Target, the metal-sulfur cluster biosynthetic enzyme of Sphaerotilus hippei: MNPVVSPPLPMPPDLHAAVLDALARVHDPEMGENLVDLGLVLDVALAAGELRVTLIPTSVTCPMADVILDDAWVEVERICPPGLAVEVAMDWDTAWSPERLAPALKARFGW

Starting nanobody, numbered sequentially along the chain: QVQLVESGGGSVQAGGSLRLSCAASGQSVKIIILGWFRQAPGKEREGVAALYTPGGSPYYADSVKGRFTVSLDNAKNTVYLQMNSLKPEDTALYYCAALATVTTTGGGPRLLSYWGQGTQVTVSA

This is the structural model for those sequences.
Amino acid sequence: MNPVVSPPLPMPPDLHAAVLDALARVHDPEMGENLVDLGLVLDVALAAGELRVTLIPTSVTCPMADVILDDAWVEVERICPPGLAVEVAMDWDTAWSPERLAPALKARFGW
Amino acid sequence: QVQLVESGGGSVQAGGSLRLSCAASGQSVKIIILGWFRQAPGKEREGVAALYTPGGSPYYADSVKGRFTVSLDNAKNTVYLQMNSLKPEDTALYYCAALATVTTTGGGPRLLSYWGQGTQVTVSA
């Protein structure tokens, strides 16, 4: 099994919060909402030398995925501690769920 | 202004099937998330199924998984809930709801919520 090279390290709460704040500045230009509120952030993990962000795809269309990945990388890099490489990837196998919506969006949807 | 209108409710015996429709009408909007909810007498409203339209990803509550199917007809701007193997506990008022973007003249896209009036489904033993 080759996908997990380094075991995850404990995630400092301040770093986790900073990453989510950075991702909240990334918007899907068609939806007008940020990735965090839409429930598109699957995982934020720390490993030796890496800060890993995993997203759920917003669309099956490939061009928007690259834009979102690049935007997410830029925002997370801005707050990333020295010595860590930022990696942002899509998980094409994880299904979105309405339970992932931010509380305010969940309430507006009625879930 | 966008309106959601449900149809297809009715009475059926246990084991039967019904197909609910939710048609969006009014100004142009892009539906992003569509959901089906139900409320039985004396119970709180519960989410039954949802569709994240950009990825085509359906979600189902455990109580209906394998029996209900949500789908979208983009040409008609209509969402369907196919309900098979119906049970008396599926008896409820069924609602559709959506989060949809509207294009504004000055502010870019905004995500707004819309609700239907509900359609009654009754399943007799």

All structures and outcomes here are computed predictions, and no binding was measured.

## Trial 1

The predicted effect of binder Leu99 to Phe on affinity is detrimental. In CDR3, the leucine rests against target Arg108 and Phe109. The variant cannot be placed confidently, so contacts do not explain the loss.

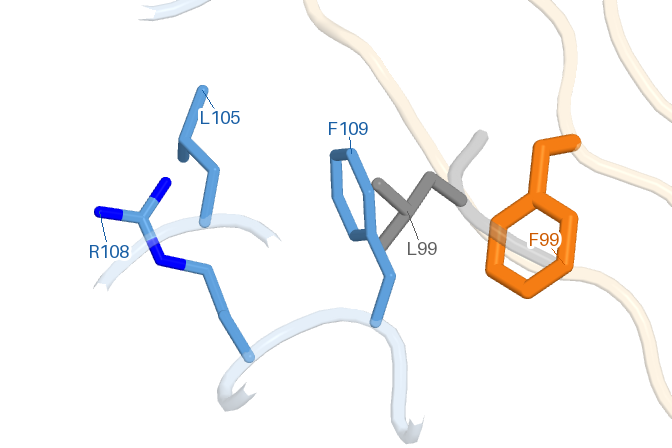
Leu99 to Phe near target Leu105, Arg108 and Phe109, with the old side chain gray, the new one orange and target residues blue. Only one of the repeated predictions is pictured each time, with dashes for its possible hydrogen bonds; only those that persist from model to model count as bonds in the text.

## Trial 2

With Ser113 to Glu, predicted affinity improves. This CDR3 serine lies against target Arg108. Glutamate keeps that contact and adds a salt bridge, the likely source of the gain. The mutation joins the parent sequence.

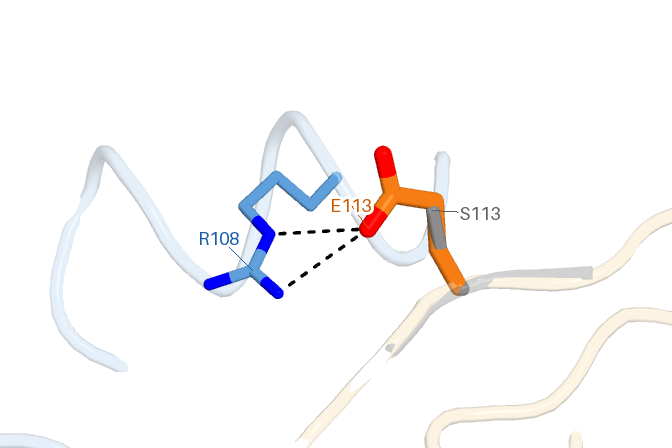
Ser113 to Glu beside target Arg108.

## Trial 3

Gly35 to Leu reduces modelled target engagement relative to the parent sequence. The CDR1 glycine only grazes target Phe109, while leucine presses against Phe109 and Trp111. Despite further new contacts, binder Ile33 loses target Leu101 and Phe109, and binder Phe37 loses target Gly110. The added bulk probably displaces neighbours that already fit.

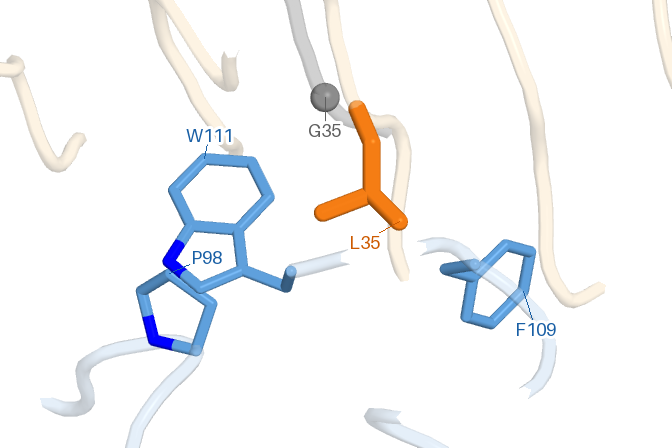
Gly35 to Leu near target Pro98, Phe109 and Trp111.

## Trial 4

Once Gly55 to Asn is introduced, the nanobody is predicted to bind more tightly. The CDR2 glycine hardly reaches target Thr58 and Val60. Asparagine hydrogen bonds to the backbone of target Pro57 and rests on Ser59, while binder Tyr52 gains a hydrogen bond to target Thr58's backbone. A small amide seems to suit this loop, and the mutation is kept.

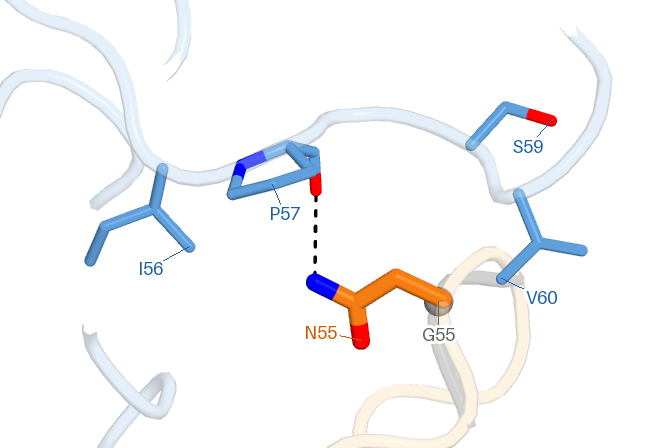
Gly55 to Asn beside target Pro57, Ser59 and Val60.

## Trial 5

Under Tyr52 to Leu, the interaction is expected to be disfavoured. The CDR2 tyrosine spans target Met31, Leu40, Thr58 and Trp96, but leucine reaches only Met31 and Trp96 and cannot make the hydrogen bond to Thr58. Binder Asn55 and Ser57 also lose their hydrogen bonds to the target, suggesting that the ring helps position the loop.

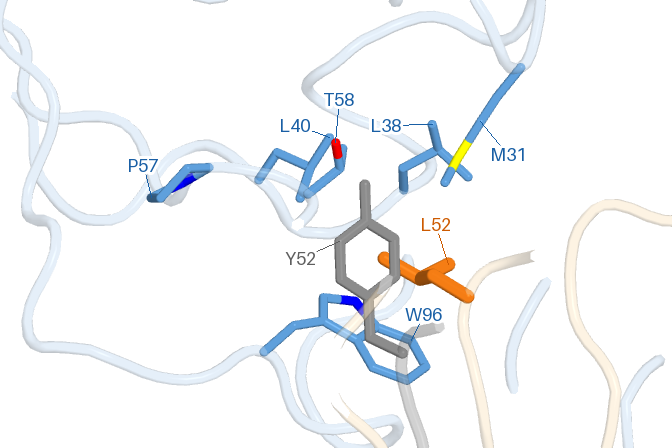
Tyr52 to Leu among target Met31, Leu40, Thr58 and Trp96.

## Trial 6

Lys30 to Arg has essentially no expected effect on affinity. The CDR1 lysine forms a salt bridge with target Glu30, which arginine only brushes. The bridge may therefore contribute little. The parent sequence keeps lysine.

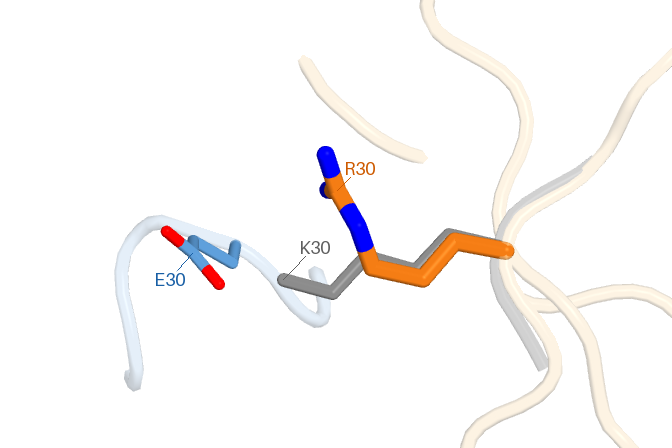
Lys30 to Arg beside target Glu30.

## Trial 7

With Pro58 to Val, Tyr59 to Trp, Leu99 to Trp and Leu111 to Val together, predicted affinity worsens greatly. In the parent's CDR2, Pro58 skims target Trp96, and Tyr59 covers target Ser97, Pro98 and Trp111. In CDR3, Leu99 meets target Leu105 and Phe109, while Leu111 meets target Glu33, Leu105 and Arg108. The variant has no reliable placement, and no single mutation can be blamed.

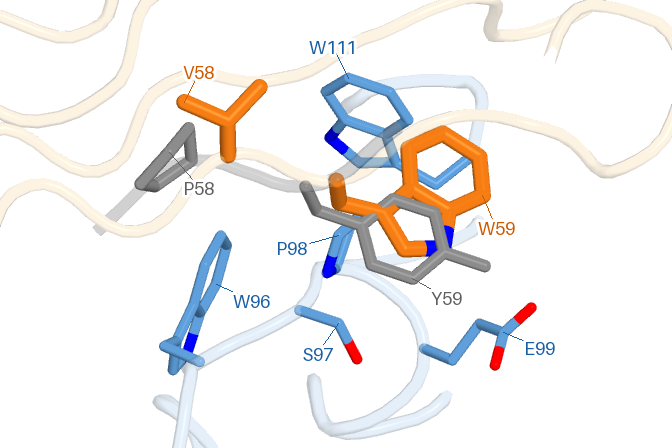
Tyr59 to Trp and Pro58 to Val near target Trp96, Pro98 and Trp111.

## Trial 8

Glu113 to Phe sharply reduces modelled target engagement. Phenylalanine cannot replace the salt bridge to target Arg108, and its bulk may also be a problem. Without a dependable model of the complex, the cause stays uncertain.

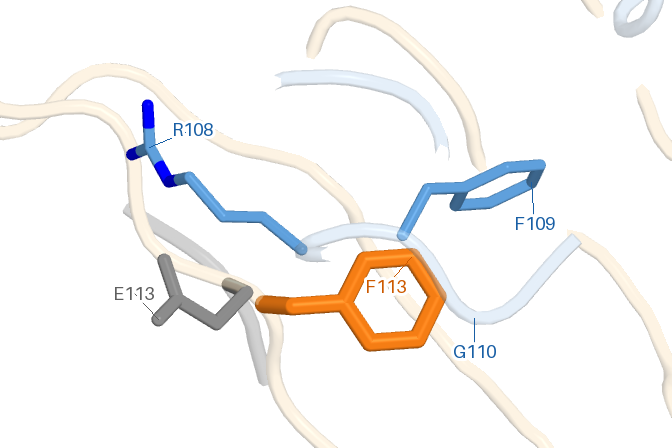
Glu113 to Phe, overlaid on the parent's pose, near target Arg108, Phe109 and Gly110.

## Trial 9

Leu99 to Tyr makes the nanobody a much weaker predicted binder. The leucine nestles against target Leu105 and Phe109. As with phenylalanine, no convincing complex emerges, hinting that an aromatic ring fits poorly against this helix.

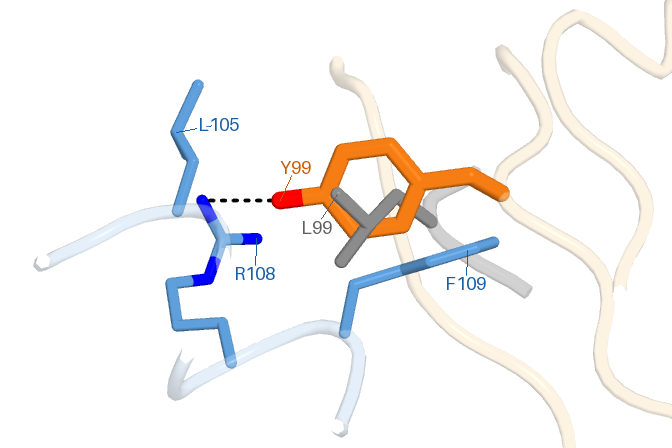
Leu99 to Tyr near target Leu105, Arg108 and Phe109.

## Trial 10

Under Ile32 to Met, Ile33 to Val, Ser57 to Arg and Thr101 to Ser, the interaction is expected to be strongly disfavoured. In the parent, Ile32 and Thr101 touch target Met31, and Ile33 sits against target Trp96, Leu101 and Phe109. Binder Ser57 and Thr101 hydrogen bond to the target backbone at Trp96 and Glu30, respectively. The variant's position is uncertain, and the mutations' effects cannot be separated.

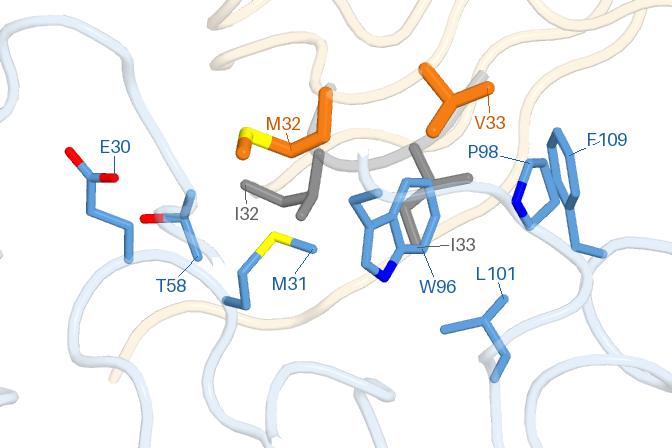
Ile33 to Val and Ile32 to Met near target Met31, Trp96, Leu101 and Phe109.

## Trial 11

The predicted effect of Tyr52 to Arg on affinity is highly detrimental. Arginine keeps target Trp96 and hydrogen bonds to Pro57's backbone, but gives up Met31, Leu40 and Thr58. Binder Asn55 and Ser57 lose contacts too. A flexible, charged chain seems a poor substitute for a ring in this largely hydrophobic site.

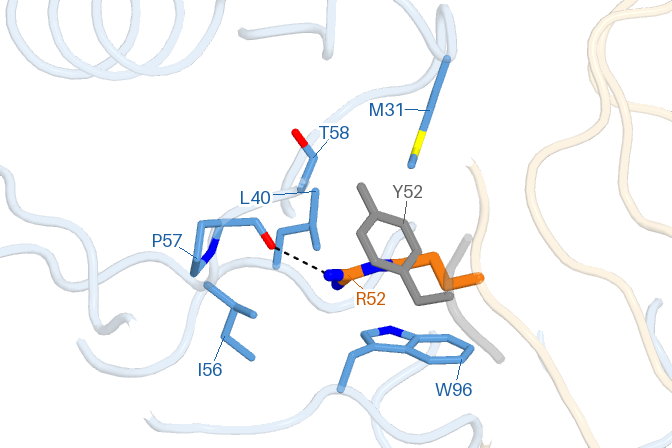
Tyr52 to Arg among target Met31, Leu40, Pro57 and Trp96.

## Trial 12

With Pro109 to His, predicted affinity is about the same. This CDR3 proline lightly touches target Pro29 and Gly32, and histidine only grazes Pro29, so the position appears peripheral. The parent sequence stays unchanged.

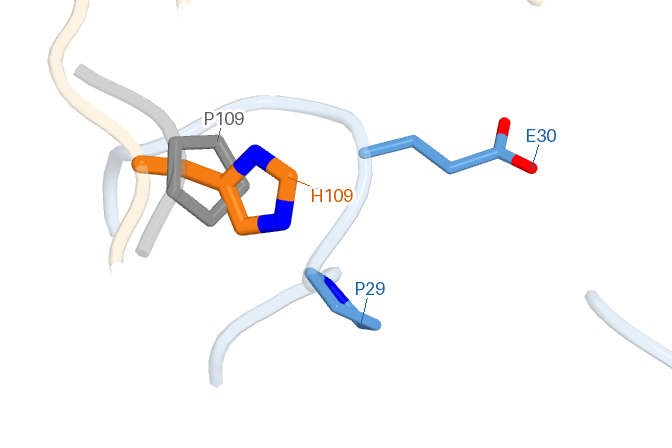
Pro109 to His near target Pro29 and Glu30.

## Trial 13

Together, Ile32 to Val, Tyr52 to Phe, Thr101 to Arg and Glu113 to Gly improve modelled target engagement, and all are carried forward. Val32 still contacts target Met31. Phe52 retains target Met31, Leu40 and Trp96 but loses Thr58. Arg101 trades threonine's contacts with target Glu30 and Met31 for a hydrogen bond to Pro29's backbone, and Gly113 gives up the salt bridge to target Arg108.

Elsewhere, binder Pro54 gains contact with target Met31, Leu99 with target Arg108, and Leu111 with target Glu33 through a backbone hydrogen bond. No mutation can be credited alone, but the salt bridge and the tyrosine hydroxyl are dispensable in this combination.

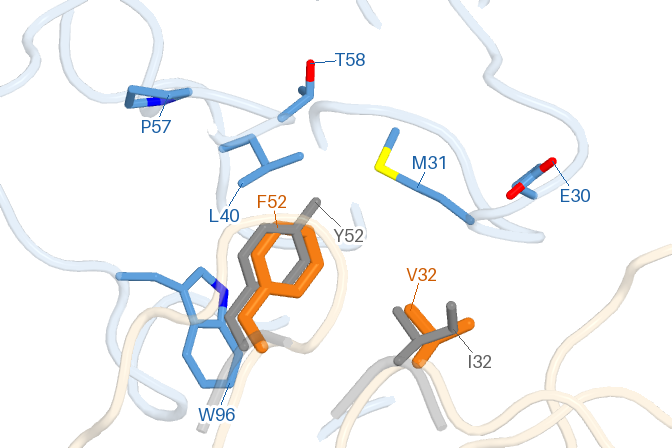
Tyr52 to Phe and Ile32 to Val near target Met31, Leu40 and Trp96.

## Trial 14

Once Lys30 to His, Ala50 to Val, Asn55 to His and Arg101 to Asn are introduced, predicted binding becomes far weaker. His30 loses the salt bridge to target Glu30, and His55 loses the hydrogen bond to target Pro57. Val50 adds target Trp96 to alanine's contacts with Pro98, Phe109 and Trp111. Asn101 bonds to the target backbone at Glu30 and Met31 instead of Pro29. Binder Pro54 and Ser57 also lose contacts, so CDR2 may be disturbed, though the responsible mutation is unknown.

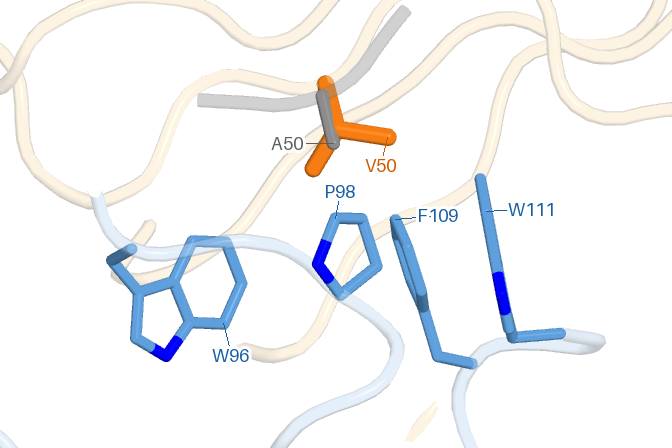
Ala50 to Val among target Trp96, Pro98, Phe109 and Trp111.

## Trial 15

Under Pro54 to Val, the interaction is expected to be heavily disfavoured. The proline leans on target Met31, and its rigid ring may hold CDR2 in shape. This remains a guess, since the variant cannot be positioned reliably.

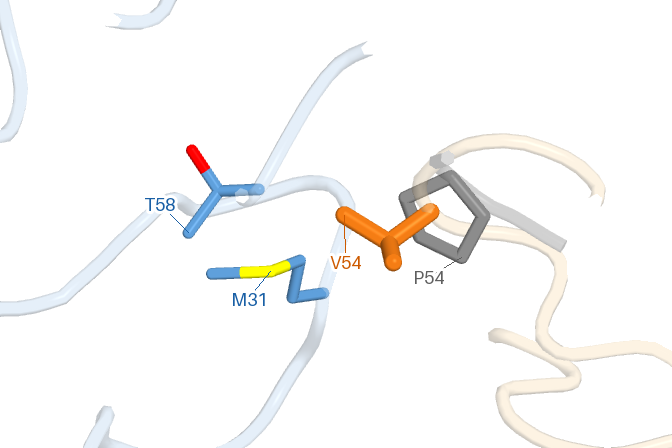
Pro54 to Val, overlaid on the parent's pose, near target Met31 and Thr58.

## Trial 16

The predicted effect of Leu99 to Tyr, now on the updated parent sequence, is severely detrimental. Tyrosine keeps leucine's contacts with target Leu105, Arg108 and Phe109 and hydrogen bonds to the backbones of Leu105 and Phe109. Binder Arg101 swaps its bond to target Pro29 for a salt bridge with Glu30. However, binder Ala50 loses target Phe109, and Leu111 loses its bond to target Glu33. The ring probably shifts the surrounding interface, consistent with the other aromatics tried here.

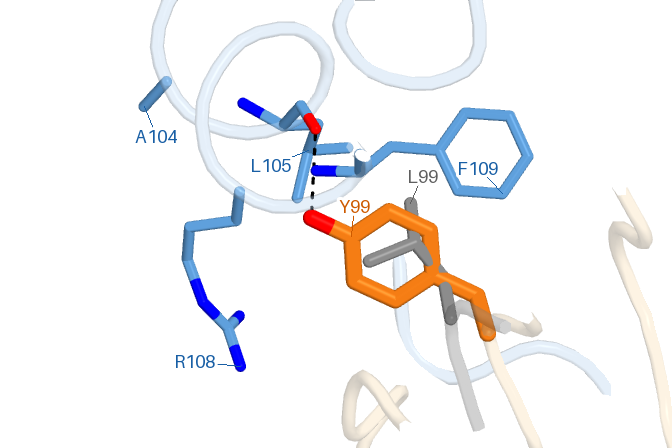
Leu99 to Tyr beside target Leu105, Arg108 and Phe109.

## Trial 17

With Asn55 to Trp, predicted affinity drops steeply. Tryptophan spreads across target Met31, Thr58, Ser59, Cys62 and Ile68 but lacks the hydrogen bond to Pro57. Binder Ala50, Phe52 and Pro54 lose target Pro98, Leu40 and Met31, respectively. The large ring appears to gain its contacts at its neighbours' expense.

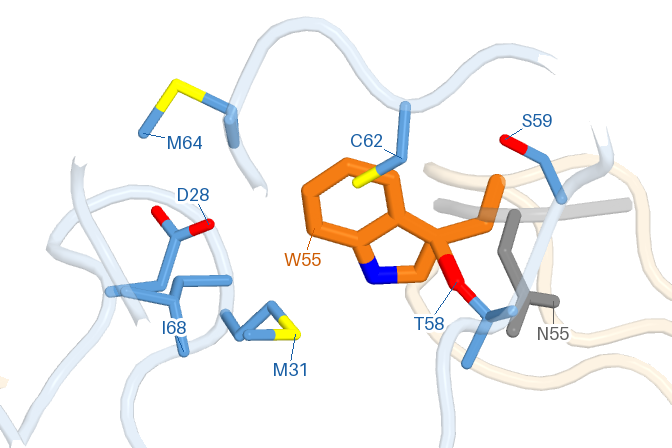
Asn55 to Trp near target Met31, Thr58, Ser59, Cys62 and Ile68.

## Final design

The best design comes from trial 13: QVQLVESGGGSVQAGGSLRLSCAASGQSVKIVILGWFRQAPGKEREGVAALFTPNGSPYYADSVKGRFTVSLDNAKNTVYLQMNSLKPEDTALYYCAALARVTTTGGGPRLLGYWGQGTQVTVSA

Relative to the start, it carries Ile32 to Val, Tyr52 to Phe, Gly55 to Asn, Thr101 to Arg and Ser113 to Gly. It is predicted to bind far better, with moderate confidence in the modelled interface.

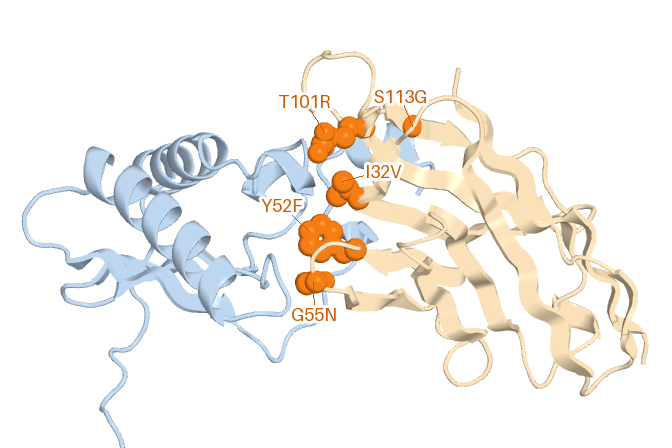
The final complex, with the target pale blue, the binder pale orange and side chains that differ from the start as orange spheres.

## What this target wants

The predictions favor hydrophobic side chains of the right size. Binder Ile33, Phe37, Ala50, Tyr59, Leu99 and Trp115 cover the target surface around Trp96, Pro98, Phe109 and Trp111. Here the models prefer leucine to aromatics at binder position 99, and glycine to leucine at 35.

Against target Met31, Leu40 and Trp96, they favor an aromatic ring at binder position 52 over leucine or arginine, with proline retained at 54. Polar partners suit the target's backbone: binder Asn55 at Pro57, Ser57 at Trp96, Arg101 at Pro29, and Leu111's backbone at Glu33 and Arg108. Of these, only Asn55 was introduced alone.

Salt bridges appear optional. Near target Arg108, binder position 113 accepts glutamate, or glycine in the final combination, while phenylalanine is disfavoured. Above all, the predictions argue against extra bulk at binder positions 35, 55 and 99, where new contacts come at the cost of existing ones.